# Substitutions in an antibody Fv against a CopG domain protein

The target is a ribbon-helix-helix CopG domain-containing protein from Cyanophyceae.

Target sequence: MKLETQINFRTSSEIKEEIEKIANNRGVRPSQLLNEIVADFVKRQGNQKSEKPNLEKVYEMLSLQGQRLELLEKQQQEMAKKSVA

Starting Fv, numbered sequentially along each chain: VH: DVQLQESGPSLVKPSQTLSLTCSVTGDSITRNFWSWIRKFPGNRLEYMGYVGFAGTTFYNPSLKSRISITRDTSKNQYYLDLNSVTTEDTATYYCANGALAYWGQGTLVTVSA VL: DIVLTQSPATLSVTPGNSVSLSCRASQSVGKQLHWYQQKSHESPRLLIKFASKRESGIPSRFSGSGSGTDFTLSINSVETEDFGMYFCQQRYSDLQTFGGGTKLEIK

Structure prediction before any mutation:
């Protein structure tokens, strides 16, 4: 991934030190760690804004489509029996 | 206790894609950074890149157009694909965690016609 | 890229003697300098992290020092199991790089 822009913010020395320790323990730069954390957060926020209500709705639609597919399959089986007969 | 193990073919023809698997036990790949490193004949080590816990990747710029690091969280595995290989890609390939504290055993991949 | 230059390329030593291995960075890497050992047919083994912190399980005869551009790995009273390749590695930049290595061999 090419990183072409920058976000700057102020934080406490305690938080900065903890981020540096975590990055060191994971073998990356603090900026690489923070970028991964923010990327994960943004991904989850997009999922929550558009997909938490949509995901529940999608699950409901998939369940309804599964039921409709079963009904259509039963109707097709009944139609196939009549056609063979 | 974290363990890593590389697998894949030991011989690849020029222009083909070198594909390797790293199987991880003792940690979830969704919780850390996971790297690929290679060692050329003559003992030169090269860091190739990583995949992070959010799925973001970093690639060595010298490999950027040819390298792909992906993962399958259900199998707890991550992968290296190196496209358009030449004999200069002959090396021992290692997977490792982000801190390079845990390494696989290494697998020699020879690129030869 | 940050270039790490290791010297000497080969170091011959009689077991029991002490040695120092050098790693010089092309620019300051602060304390972001790590040392690895690799014996024949083995994977690299992390020895020293952050210039001077010994990894768990590493014998106390190994120590590291330095900051910025000049770093040293010291081995007090070399044992026969210590022969092999030694690499330095920096994590100061987004692209990690390794030194060319020093071969420690029996004299």
């Amino acid at each position: 991934m090419k990183l072409e822009t920058q976000i700057n913010f102020r934080t406490s020395s305690e938080i900065k030190e903890e981020i540096e320790k975590i990055a060191n323990n994971r073998g990356v730069r603090p900026s690489q760690l923070l970028n991964e954390i923010v990327a994960d957060f943004v991904k989850r926020q997009g999922n929550q804004k558009s997909e938490k209500p949509n995901l529940e709705k999608v699950y409901e639609m998939l369940s309804l489509q599964g039921q409709r597919l079963e009904l259509l399959e039963k109707q097709q089986q009944e139609m196939a029996k009549k056609s063979v007969a | 206790d974290v363990q890593l193990q590389e697998s894949g073919p030991s011989l690849v023809k020029p222009s083909q894609t070198l594909s390797l698997t790293c199987s991880v036990t003792g940690d979830s790949i969704t919780r850390n950074f996971w790297s690929w490193i290679r060692k050329f004949p003559g003992n030169r080590l090269e860091y190739m890149g990583y995949v992070g816990f959010a799925g973001t990747t970093f690639y060595n710029p010298s490999l950027k157009s040819r390298i792909s690091i992906t993962r399958d969280t259900s199998k707890n595995q991550y992968y290296l694909d190196l496209n358009s290989v030449t004999t200069e890609d002959t090396a021992t390939y290692y997977c490792a965690n982000g801190a390079l504290a845990y390494w696989g055993q290494g697998t020699l991949v020879t690129v030869s016609a | 890229d940050i270039v790490l230059t290791q010297s000497p390329a080969t170091l011959s030593v009689t077991p029991g003697n002490s040695v120092s291995l050098s790693c010089r960075a092309s620019q300051s890497v602060g304390k972001q300098l790590h040392w690895y050992q690799q014996k024949s047919h083995e994977s690299p083994r992390l020895l020293i992290k952050f210039a001077s912190k010994r990894e768990s399980g590493i014998p106390s005869r190994f120590s590291g020092s330095g900051s910025g551009t000049d770093f040293t790995l010291s081995i007090n009273s070399v044992e026969t199991e210590d022969f092999g390749m030694y690499f330095c590695q920096q994590r100061y930049s987004d692209l990690q790089t390794f030194g060319g290595g020093t071969k420690l061999e029996i004299k």

All structures and binding outcomes here are computed predictions, not experimental measurements.

## Heavy G98D

Heavy G98, in CDR-H3, grazes target R26 and G27. With aspartate there, predicted affinity decreases sharply. The mutant has no reliable pose, but a carboxylate may be hard to accommodate here, even near an arginine.

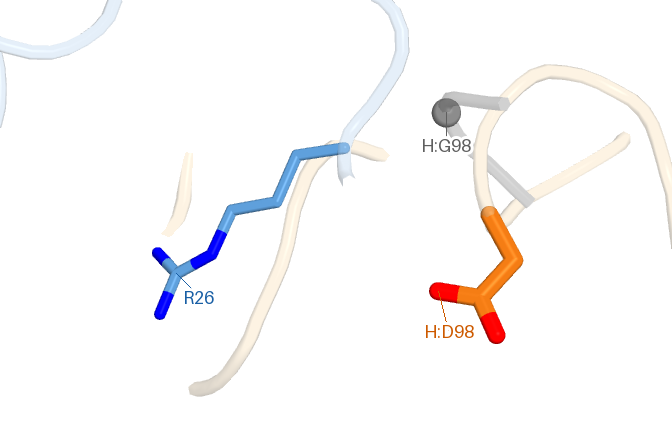
Heavy G98D beside target R26, with the old side chain gray, the new one orange and the target blue. Throughout, dashed lines are the polar contacts of just the one model drawn; the text follows the consensus of the predictions, so the two can differ.

## Light Q32Y, R91E and Y92E

Light Q32 hydrogen-bonds to target N24, light R91 rests against target G27, and light Y92 makes a backbone hydrogen bond to target R29. The mutant is less likely to bind, by the model. Its placement is uncertain, and the loss cannot be assigned to one substitution.

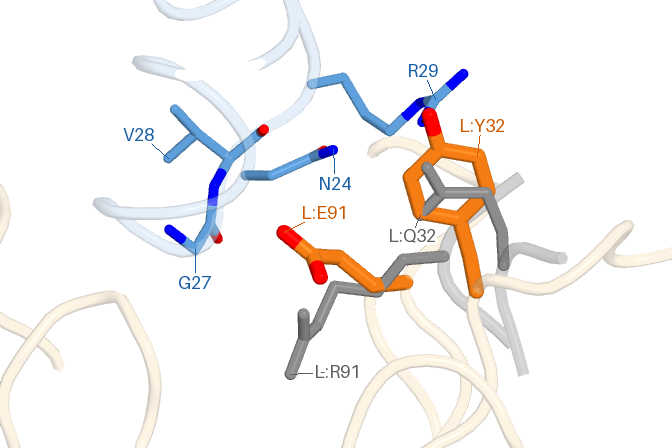
Light R91E and Q32Y with target N24, G27, V28 and R29.

## Heavy R31S and G55L, light S93G

Heavy G55 forms a backbone hydrogen bond to target E36, while heavy R31 and light S93 brush target R26 and R29, respectively. These substitutions are predicted to destabilize the complex. No clear pose emerges, though leucine might strain a turn suited to glycine.

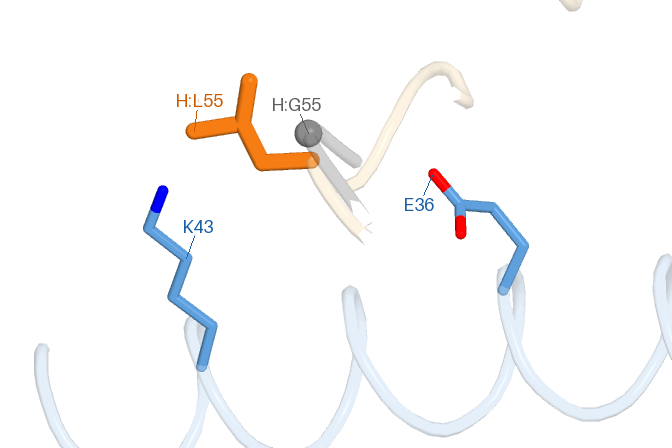
Heavy G55L, overlaid on the parent's pose, near target E36 and K43.

## Heavy Y50H and A54D, light R91P

Heavy Y50 lies against target V28 and Q32. Heavy A54 contacts target E36 and D40, bonding to E36 through its backbone, and light R91 meets target G27. Predicted affinity falls steeply. Without a dependable pose, repulsion between the new aspartate and the two target acids is only one possible cause.

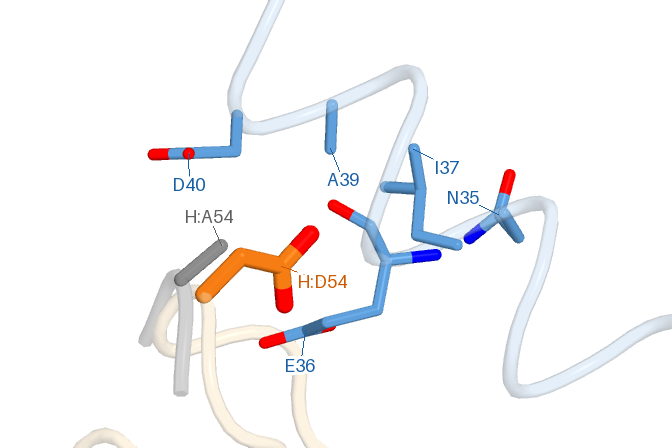
Heavy A54D, overlaid on the parent's pose, with target N35, E36, I37, A39 and D40.

## Heavy F33L and G98F, light F50E

Heavy F33 nestles among target R26, V28, L33 and E36. Heavy G98 skims target R26 and G27, and light F50 covers target N24. By the model, this mutant is far less likely to bind. Its contacts are unresolved; losing two contacting rings and adding bulk at a glycine could all contribute.

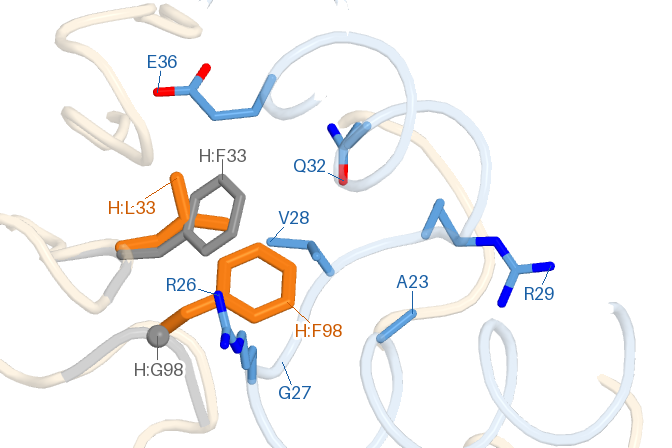
Heavy F33L and G98F, overlaid on the parent's pose, near target R26, G27, V28 and E36.

## Heavy R31K and A101E, light Y92H

Heavy R31 grazes target R26, heavy A101 has no consistent target contact, and light Y92 bonds through its backbone to target R29. The combination is predicted to stabilize the complex and becomes the parent. All three positions keep their contact patterns, leaving the gain unexplained.

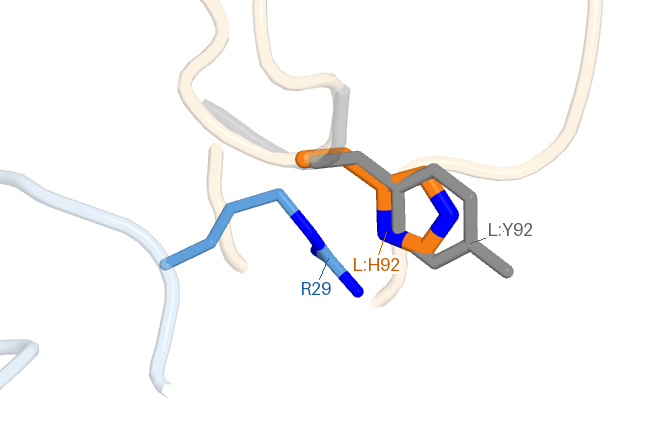
Light Y92H beside target R29.

## Heavy N32D

Heavy N32, in CDR-H1, lightly touches target R26. Predicted affinity is essentially unchanged by aspartate, and the parent stays. The contact remains marginal, with no salt bridge to reward the charge.

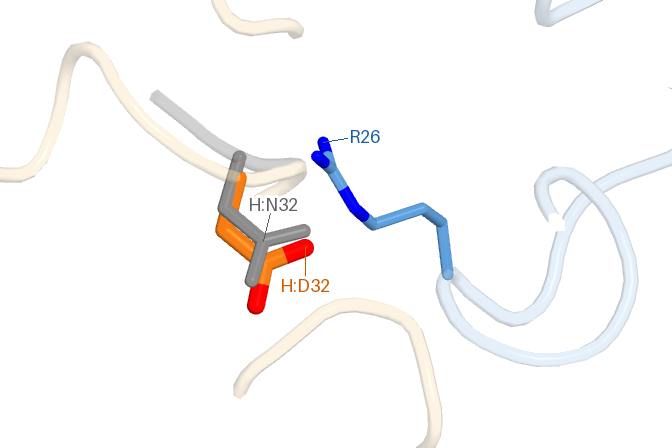
Heavy N32D beside target R26.

## Heavy F33G

Heavy F33 fills the CDR-H1 space facing target R26, V28, L33 and E36. Removing its side chain is predicted to destabilize the complex severely. No trustworthy pose remains, suggesting that the ring anchors the interface.

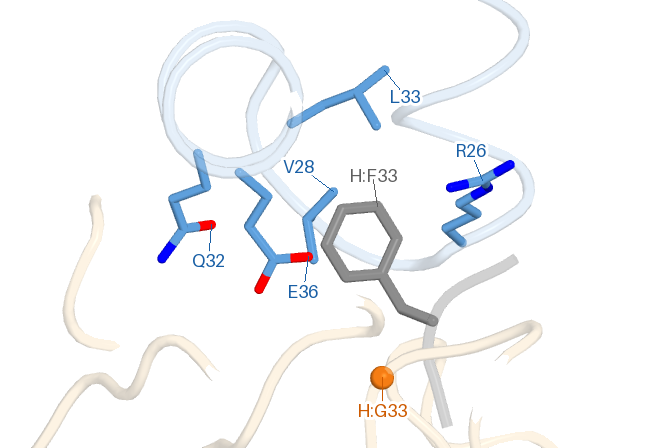
Heavy F33G with target R26, V28, Q32, L33 and E36.

## Light H92N

Light H92, in CDR-L3, holds a backbone hydrogen bond to target R29. With asparagine, predicted affinity increases, and this mutant is carried forward. The new residue only brushes R29, so its contacts do not explain the gain, but the bond appears dispensable.

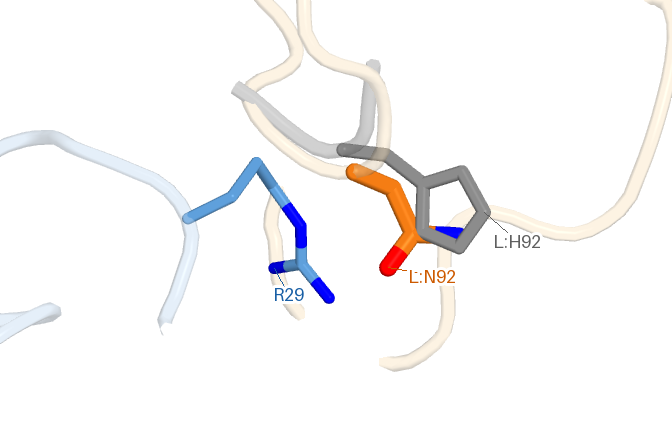
Light H92N beside target R29.

## Heavy F53Y, light R91K and D94G

Heavy F53 lies against target L33, E36 and I37, with a backbone bond to E36. Light R91 meets target G27 and, in this parent, bonds through its backbone to target R29. Light D94 contacts target Q32 and makes a backbone bond to it. The mutant is much less likely to bind, by the model.

The tyrosine retains E36 but loses L33 and I37, perhaps because its hydroxyl suits that nonpolar patch poorly. The lysine keeps only G27, and the glycine scarcely reaches Q32. Any of these losses could matter.

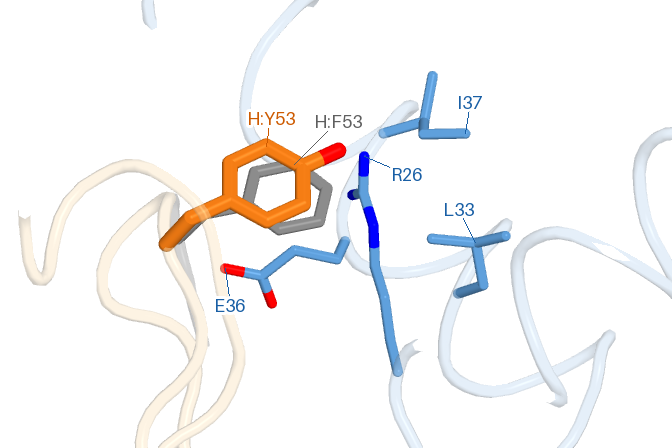
Heavy F53Y, with the parent overlaid on the new pose, near target R26, L33, E36 and I37.

## Heavy N32D with light N92 present

Heavy N32 still sits at the edge of target R26. Aspartate again leaves predicted affinity about the same and is not kept. Its contact is as faint as the amide's.

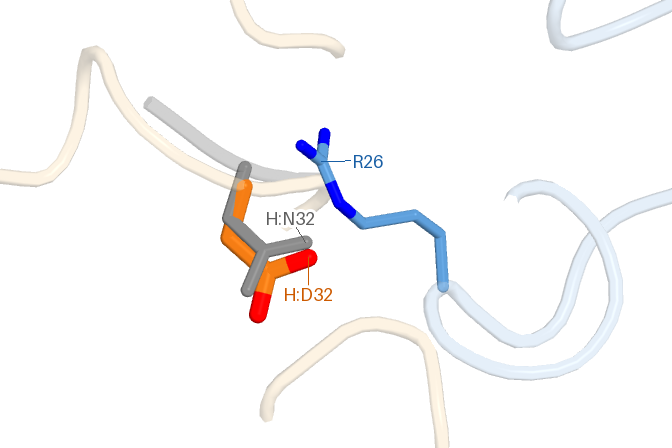
Heavy N32D and target R26, with the parent overlaid on the new pose.

## Heavy G98D with light N92 present

Heavy G98 remains in glancing contact with target R26 and G27. Aspartate is predicted to destabilize this complex too. It brushes both residues and target V28 but forms no salt bridge, so its charge may lose hydration without compensation.

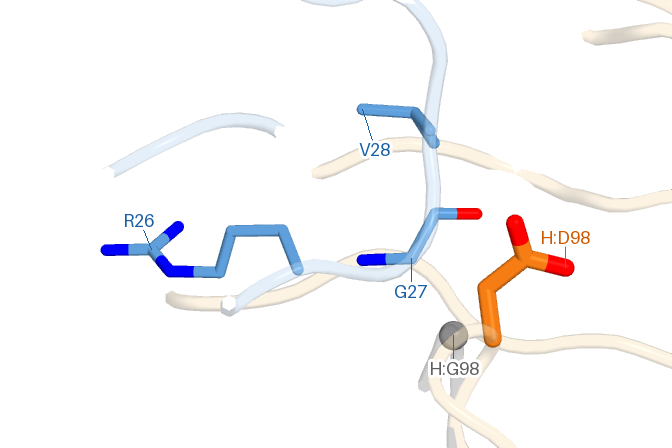
Heavy G98D and target R26, G27 and V28, with the parent overlaid on the new pose.

## Heavy F33L

The heavy F33 ring spans target R26, V28, L33 and E36. Predicted affinity decreases with leucine alone. It reaches only R26 and V28, and heavy G55 loses its bond to E36. A smaller hydrophobe apparently cannot bridge the target's loop and helix.

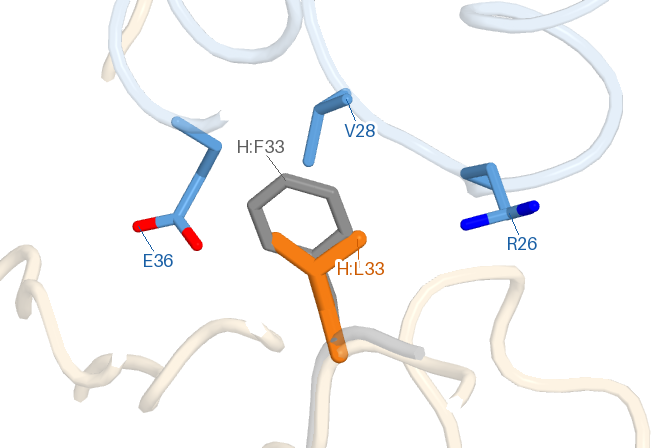
Heavy F33L and target R26, V28 and E36, with the parent overlaid on the new pose.

## Heavy F33L and T57G, light S93K

Heavy F33 occupies the same pocket, while heavy T57 and light S93 just reach target M1 and R29, respectively. The model makes this mutant far less likely to bind. It has no settled pose, but the drop exceeds that for F33L alone, suggesting that one or both added substitutions also cost something.

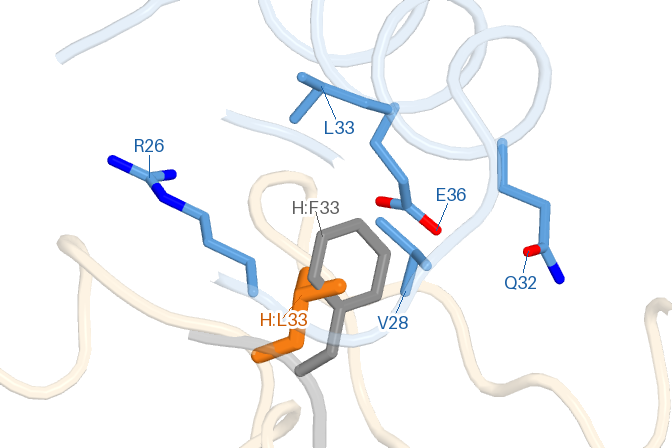
Heavy F33L with target R26, V28, Q32, L33 and E36.

## Heavy G98T

Heavy G98 offers no side chain to nearby target R26 and G27. Threonine is predicted to stabilize the complex, and the mutant becomes the parent. It lightly touches R26, G27 and V28, just as aspartate does, so contacts alone do not separate them. A small neutral group may fill the space without the cost of burying a charge.

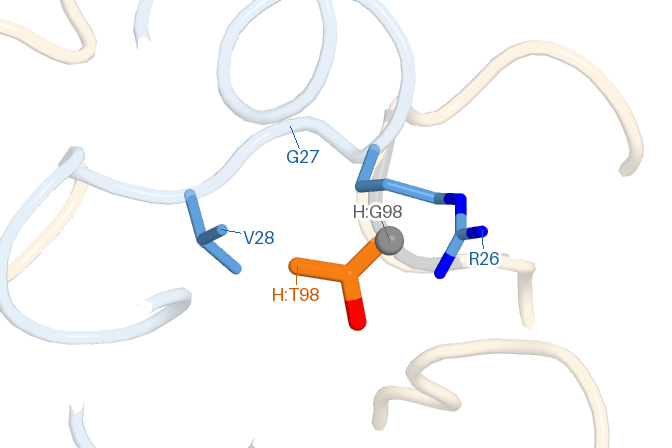
Heavy G98T with target R26, G27 and V28.

## Heavy F58P

Heavy F58, in CDR-H2, grazes target Q32. Proline lowers predicted affinity. It brushes target M1 and Q32, while heavy K31 gains a backbone bond to target R26 and light D94 a salt bridge to target R29. However, heavy G55 loses its bond to target E36, and light D94 its packing against target Q32. Proline may distort CDR-H2 at a cost the new bonds cannot repay.

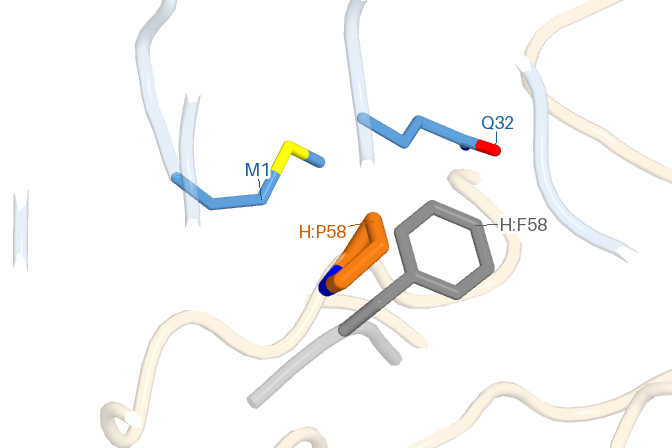
Heavy F58P with target M1 and Q32.

## Heavy Y50D, A54L and G55N

Heavy Y50 rests on target V28 and Q32, and heavy A54 on target E36, A39 and D40. Heavy A54 and G55 both make backbone bonds to E36. Together, the substitutions are predicted to destabilize the complex greatly.

Both backbone bonds survive, but the aspartate trades the ring's packing for a hydrogen bond to target Q32, and the leucine loses A39. Heavy F33 and T56 gain packing on target Q32 and E36, respectively, while heavy F53 loses target I37 and light D94 releases target Q32. Preserved hydrogen bonds seem unable to offset the altered fit.

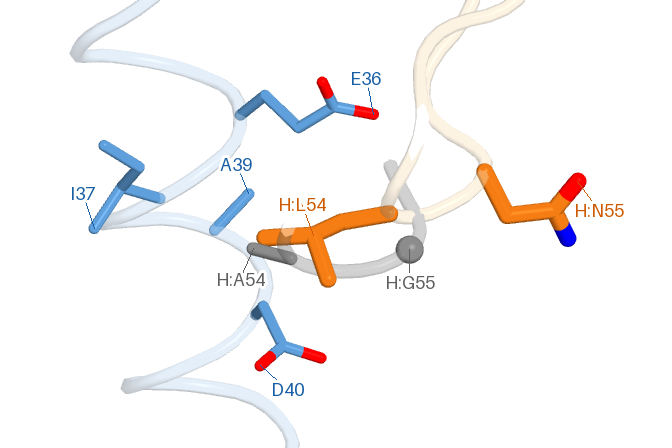
Heavy A54L and G55N with target E36, I37, A39 and D40.

## What the target wants from a binder

The best design carries heavy R31K, G98T and A101E and light Y92N. It is far more likely to bind than the starting Fv, by the model, and its interface is predicted with moderate confidence.

Final Fv: VH: DVQLQESGPSLVKPSQTLSLTCSVTGDSITKNFWSWIRKFPGNRLEYMGYVGFAGTTFYNPSLKSRISITRDTSKNQYYLDLNSVTTEDTATYYCANTALEYWGQGTLVTVSA VL: DIVLTQSPATLSVTPGNSVSLSCRASQSVGKQLHWYQQKSHESPRLLIKFASKRESGIPSRFSGSGSGTDFTLSINSVETEDFGMYFCQQRNSDLQTFGGGTKLEIK

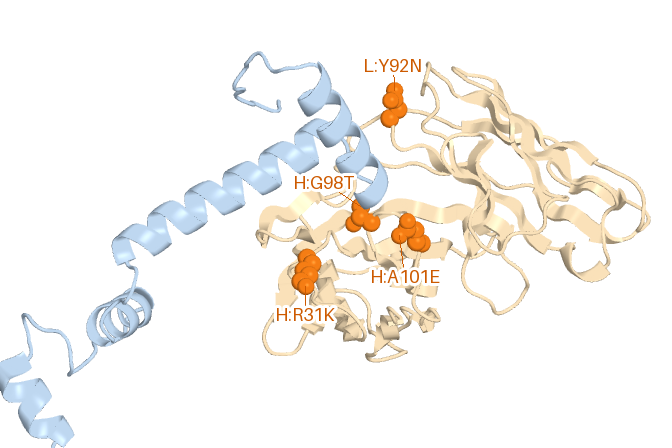
The final complex, target pale blue and binder pale orange, with side chains that differ from the start as orange spheres.

The predictions favor an aromatic core: heavy F33 against target R26, V28, L33 and E36, heavy Y50 against target V28 and Q32, and heavy F53 against target L33, E36 and I37. Only F33 is tested alone. Target E36 takes backbone hydrogen bonds from heavy F53, A54, G55 and T56, plus one from the threonine side chain, and the favored designs keep positions 54 and 55 small.

Around this core, heavy A99 pairs backbones with target R26. Light Q32 and F50 hold target N24, light R91 and Q96 meet target G27, and light D94 engages target Q32.

The predicted gains come at the margins, with small neutral polar side chains: threonine at heavy 98 and asparagine at light 92. The model disfavors shrinking heavy F33, aspartate at heavy 98, proline at heavy 58, and combinations that replace several core contacts. Placing an acid near target R26 brings no predicted benefit at either position tried.